# Editing a minibinder against an antibiotic biosynthesis monooxygenase

The target was an antibiotic biosynthesis monooxygenase from Arcobacteraceae.

Target sequence: MHIVLRKFKVEKGFLKKLSEKFLNDSDIQKADGFIKMEFFSNEKKVDFDTGILKIYWESKDSFSKWKKSPDHVEGHKDNKGLPKEVVDITIESYEFVAERIKG

Starting binder sequence: NEEEEERLDDFIFWFGVIVITNAGDKRELARRFYRVFDEAERYLRRKNLRRVRELVEEMIYIVLEILGIPPSEAYRLYLLLIYMTI

Predicted structure:
């Protein structure tokens, strides 16, 4: 299972609109190998809010196919580009190793 | 190494999308872009990432000119490319 993280630094108050954009406007939920998408927030800083978009893929290959898929490409062609309120983005990827769940 | 290779491949791909969408009547700029684009694809297949990085940097300036974005805002183009991989 392949995990993709997108860490956003945004202007205060923008995380709600950003999370709605990902959860409502993407064809990603129909992509082969998509498992789920989660959005996390940290609004404790005075000057900026931080958000994390976490996307779960069955495999790295599934994510790689989505990145260049026609639906993904057309989605970005029709969008207005990067919202100006997004100040920074970092990307990390991980392979799932293990989990521990309450018994 | 592999992560950088994928990032460079993604940037090359999305630059192509941006140019097709935005070049319009800027035929000379588009022609220059595609010459650099084709060369970057060749070096990427040979895994010569040093050369790919140099060519991607050249593509950045051509894309900025196509979009009418001043070089002082080049970081926003980088963020846009990362955003488009979502």
């Amino acid at each position: 299972m392949h995990i993709v993280l997108r860490k956003f630094k945004v202007e205060k108050g923008f995380l709600k609109k950003l999370s709605e954009k990902f959860l409502n406007d993407s064809d990603i939920q129909k992509a082969d190998g998509f498992i789920k998408m989660e959005f996390f927030s940290n609004e404790k800083k005075v000057d900026f809010d931080t958000g994390i978009l976490k996307i779960y893929w069955e495999s790295k290959d599934s994510f790689s196919k989505w990145k260049k898929s026609p639906d993904h490409v057309e989605g970005h062609k029709d969008n207005k580009g990067l919202p100006k309120e997004v100040v920074d983005i970092t990307i990390e990827s991980y392979e799932f190793v293990a989990e521990r769940i309450k018994g | 190494n592999e992560e950088e290779e994928e990032r460079l491949d993604d940037f090359i791909f999305w630059f192509g999308v941006i140019v097709i969408t935005n070049a319009g009547d800027k035929r000379e700029l588009a022609r220059r872009f595609y010459r650099v684009f084709d060369e970057a694809e060749r070096y990427l297949r040979r895994k010569n990432l040093r050369r790919v990085r140099e060519l991607v940097e050249e593509m950045i300036y051509i894309v900025l000119e196509i979009l009418g974005i001043p070089p002082s805002e080049a970081y926003r183009l980088y963020l846009l490319l990362i955003y488009m991989t979502i």

Every structure here was computed, and every verdict on binding is a prediction from the modeled interface, not a measurement.

1. Computed for F13→M/W14→Q/T21→D/M84→T: much weaker binding than the starting design. In the binder's first helix, F13 had rested against the target's K68 and V73, W14 had covered its H72, V73 and H76, and T21 had grazed its K77. In the fourth helix, M84 had lain against target H76, with backbone hydrogen bonds to H72 and H76. The mutant could not be placed reliably on the target. Stripping away so much nonpolar surface may have been the cause, but no single edit could be blamed.

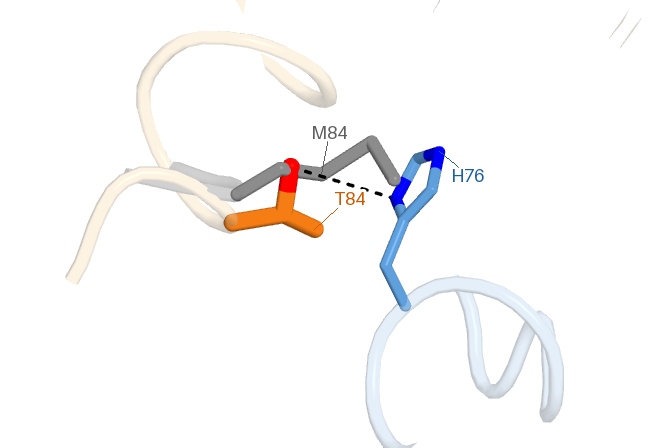
M84→T beside target H76, with the old side chain in gray, the new one in orange and target residues in blue. Here and below, any dashes link polar atoms that lie close in one sampled model; the discussion ignores those that don't recur across predictions.

2. The W14→P/R76→Y/Y83→F/I86→V mutant was compared with the starting design, and its predicted binding was far worse. Besides W14, the edits touched two fourth-helix residues and the binder's tail. R76 had hydrogen-bonded to the target backbone at P83 and V86, while Y83 and the terminal I86 had both nestled against target F8 and F22. No dependable bound arrangement emerged. Proline tends to break helices and tyrosine cannot reproduce arginine's hydrogen bonding, so either could have contributed.

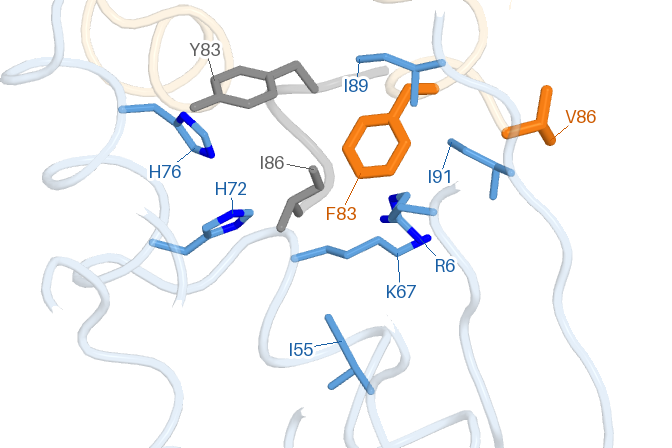
Y83→F and I86→V laid onto the earlier design's pose, with target residues including R6, H72, H76 and I89.

3. With Y83→W, the binder was predicted to rank alongside the starting design. Tyrosine had sat in a largely nonpolar pocket formed by the target's F8, K21, F22, H76, L82, P83 and I89. The larger tryptophan reached L18 but gave up H76, an exchange that seemed to even out. The edit was not kept.

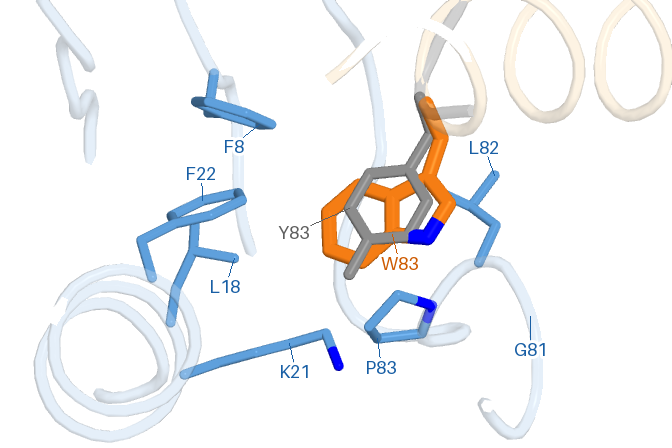
Y83→W among target F8, L18, K21, F22, G81, L82 and P83.

4. Computed for R7→E: essentially unaltered binding. Neither side chain at this first-helix position held a lasting contact with the target, which may be why the charge reversal was tolerated. Elsewhere, the hydrogen bond from binder Y75 to target D88 disappeared at no evident cost. The starting design stayed in place.

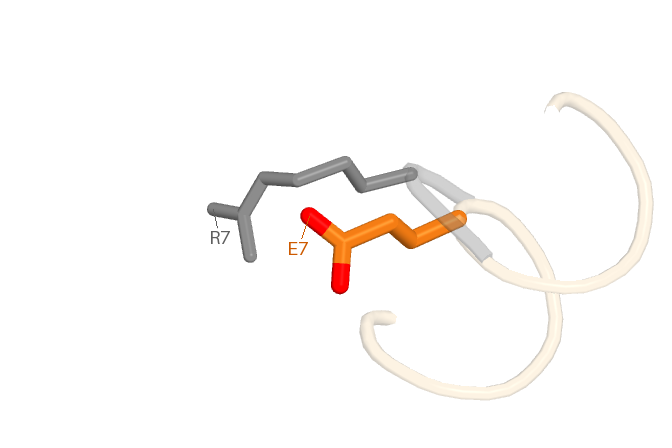
R7→E, with no target residue near enough to draw.

5. The W14→F mutant was weighed against the starting design, and its modeled binding was better. Tryptophan had spanned H72, V73 and H76 on a target helix, whereas phenylalanine touched only H72, so the contacts alone did not explain the gain. Perhaps the smaller ring fitted more comfortably between the helices while keeping the position aromatic. This mutant became the best design so far, and F14 was carried forward.

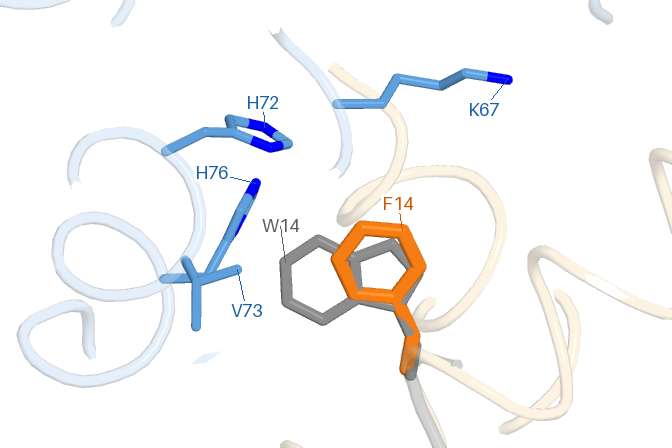
W14→F beside target K67, H72, V73 and H76.

6. With I20→A, the binder was expected to bind about as well as the best design so far. I20, in the first helix, had only brushed the target's K77, and alanine made no persistent contact. Trimming a branched side chain to a methyl group with so little effect suggested that this edge contact was dispensable. I20 was retained.

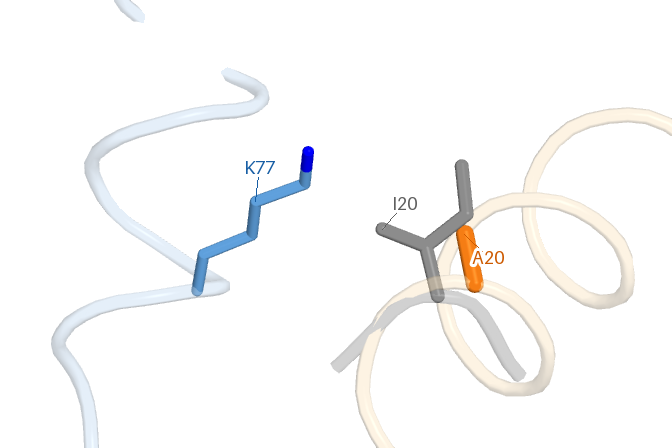
I20→A near target K77.

7. Computed for Y83→F: about the same binding as the best design so far. Phenylalanine lost touch with target H76 but still met F8, K21, F22, L82, P83 and I89. Since the edit removed only a hydroxyl group, the ring appeared to do most of the work in this pocket. The edit was not adopted.

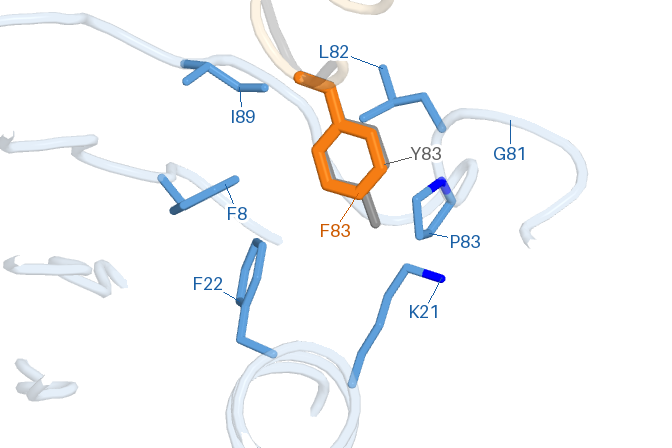
Y83→F among target F8, K21, F22, G81, L82, P83 and I89.

8. The F13→Y/Y83→Q/T85→E/I86→W mutant was set against the best design so far, and its predicted binding was far worse. The model found no convincing way to dock it. Previously, binder F13 had leaned on target K68 and V73, and T85 had hydrogen-bonded to target R6. Glutamine at 83 offered a polar amide to a pocket that had held an aromatic ring, and tryptophan may have been too bulky for I86's place against target R6, F8 and F22. These effects could not be separated.

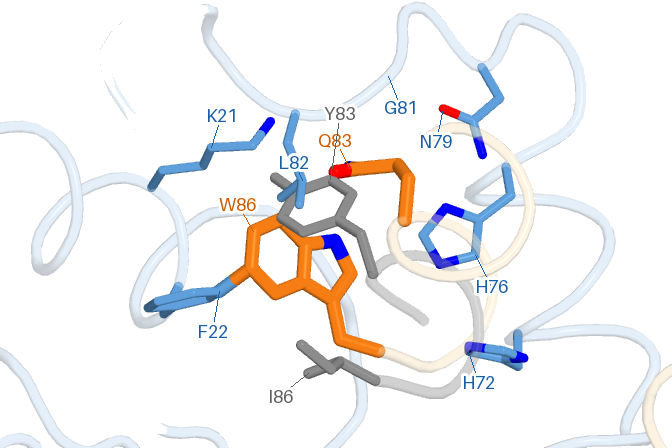
I86→W and Y83→Q, with target residues including K21, F22, H72, H76 and L82.

9. With Y75→R, predicted binding was level with the best design so far. This fourth-helix tyrosine had hydrogen-bonded to D88 on a target strand. Arginine formed a salt bridge with D88 and a hydrogen bond to the backbone of target V87. Charged groups must shed water to pair up, which may have offset the new attraction. Y75 stayed.

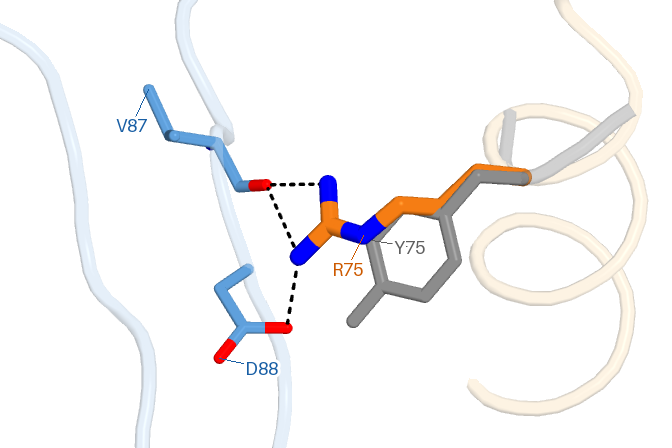
Y75→R beside target V87 and D88.

10. Computed for F37→H/I69→K/L80→Q/Y83→W: tighter binding to the target. Binder positions 37, in the second helix, and 69, in a loop, had no stable target contact before or after. L80 had rested on target G81, while Q80 merely skimmed L82. W83 traded target H76 for L18 and G81, and a salt bridge appeared between binder E2 and target K60. Y83→W alone had made little difference to the starting design, so the gain could not be assigned to it, though the change at 80 may have let the larger ring settle against the target loop. All four edits were carried forward into the new best design so far.

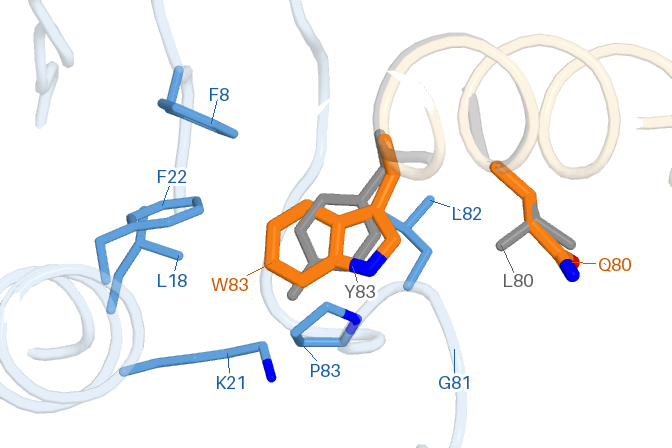
Y83→W and L80→Q, with target residues including F8, L18, F22, G81 and L82.

11. The D10→W mutant was compared with the best design so far, and its computed binding was worse. D10, in the first helix, had lain against target K67 and formed a salt bridge with it. Tryptophan still touched K67 and reached target F63, but could not pair with a charge, and the bridge from binder E2 to target K60 also vanished. This lysine-rich helix seemed to prefer an acidic partner to extra nonpolar bulk, and D10 was kept.

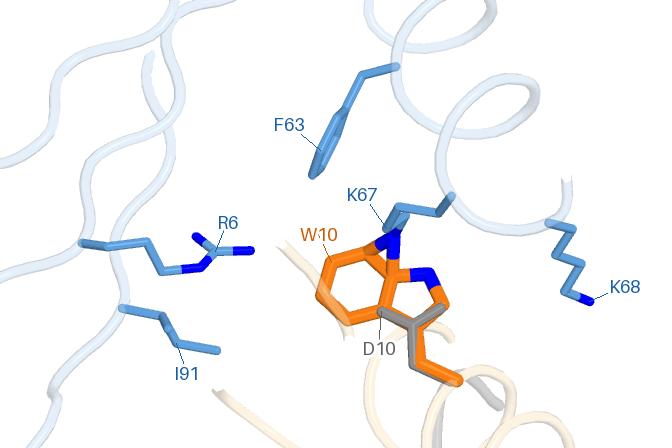
D10→W with target R6, F63, K67, K68 and I91.

12. With E2→R/F13→V/R76→K/I82→M, the binder was predicted to rank far below the best design so far. R2 put a positive charge near target K60, where there had been a salt bridge. V13 lost target V73 and scarcely reached K68. K76 lacked arginine's hydrogen bonds to the target backbone at P83 and V86, and only grazed L82. M82 extended its contact from target I89 to T90 and I91, and binder T85 gained a backbone hydrogen bond to target R6, but together the losses apparently outweighed these additions.

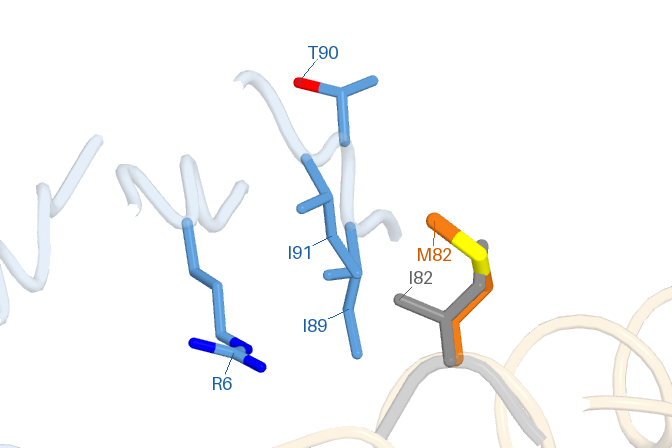
I82→M beside target R6, I89, T90 and I91.

13. Computed for Y43→E: no real change in binding. This second-helix position did not engage the target consistently as either tyrosine or glutamate, so the added negative charge presumably had no target partner. The edit was left behind.

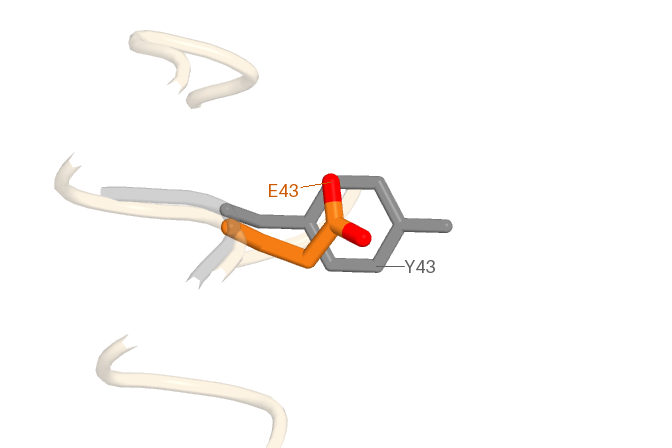
Y43→E, with no target residue within drawing range.

14. The Y78→R mutant was judged against the best design so far, and its predicted binding was equivalent. Although position 78 shared the fourth helix with many interface residues, neither side chain settled against the target. Neighbors in a helix point in different directions, which probably explained how binder L79 could touch target L82, D88 and I89 while 78 stayed out. Y78 was retained.

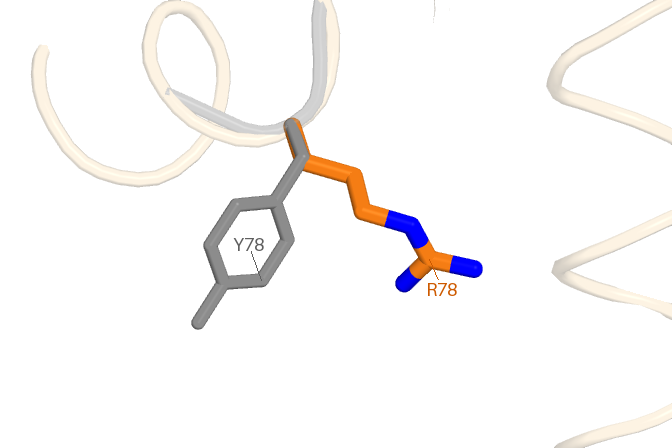
Y78→R, with no target residue close enough to show.

15. With Y61→R, the binder was expected to rank alongside the best design so far. Position 61, in the third helix, had no regular contact with the target in either form, so swapping a ring for a charge seemed to matter little to the interface. The edit was not taken up.

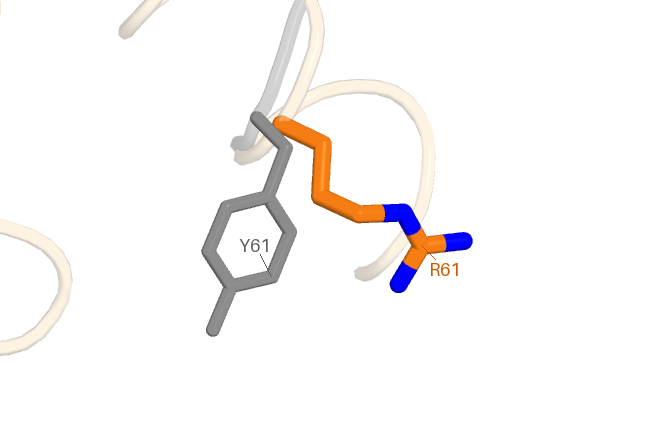
Y61→R, with no target residue near enough to appear.

16. Computed for E3→L/D9→Y/W83→F/T85→L: much weaker binding to the target. Binder position 3 exchanged a glancing contact with target S93 for one with K60. Y9 leaned on target K68 without the salt bridge that D9 had made. F83 no longer reached target L18 or G81, and L85, lacking threonine's hydroxyl, hydrogen-bonded to target R6 through its backbone instead. Phenylalanine had been an adequate substitute for tyrosine at 83 in mutant 7, so the drop could not simply be pinned on that ring.

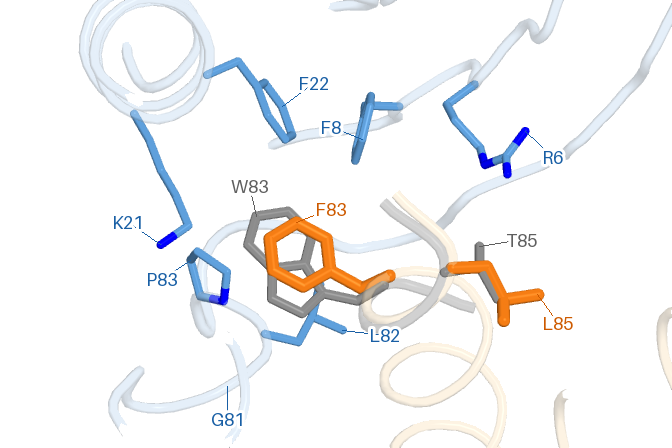
W83→F and T85→L, with target residues including R6, F8, F22, G81 and L82.

The best design overall was mutant 10, which carried W14→F/F37→H/I69→K/L80→Q/Y83→W. It was predicted to bind far better than the starting design, with a confidently modeled interface.

Final binder sequence: NEEEEERLDDFIFFFGVIVITNAGDKRELARRFYRVHDEAERYLRRKNLRRVRELVEEMIYIVLEILGKPPSEAYRLYLQLIWMTI

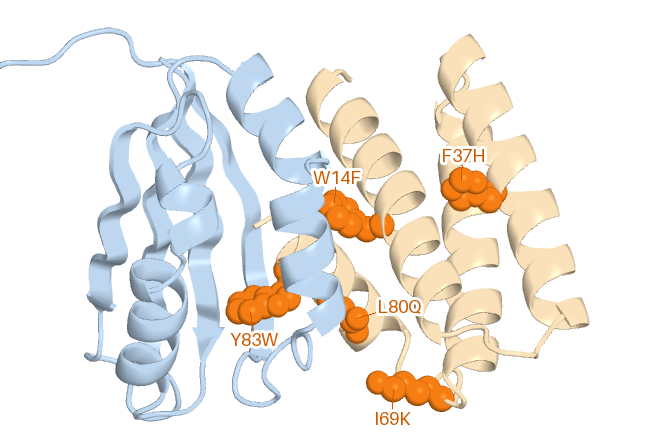
The whole final complex, with the target in pale blue, the binder in pale orange and side chains that differ from the start as orange spheres.

For this target, the predictions favored an interface built from the binder's first helix, fourth helix and tail. Position 83 called for an aromatic ring in the pocket around target F8, F22, L82 and I89. Tyrosine, phenylalanine and tryptophan were comparable in single edits, and the best design used tryptophan. Nonpolar L79, I82, M84 and I86 surrounded it on the binder. Hydrogen bonds ran from R76 to a target loop's backbone, from T85 to target R6, and from the backbone at 84 and 86 to the target helix bearing H72. Either tyrosine or arginine at 75 served opposite target D88.

On the first helix, the predictions favored acidic side chains facing the target's lysines: E2 and E6 for K60, D9 for K68 and D10 for K67. Of these, only D10 was tested alone. Farther along, binder F13, F14 and V17 gave nonpolar cover around target H72 and V73, with phenylalanine preferred to tryptophan at 14.

The predictions argued against trading the salt bridge at 10 for bulk. More tentatively, since the edits came in groups, they also disfavored a positive charge at 2, a proline in the first helix, a polar side chain at 83, and giving up D9, F13, R76, T85 or I86. Single edits at binder positions 7, 20, 43, 61 and 78, which had little or no target contact when tested, left predicted binding about where it was.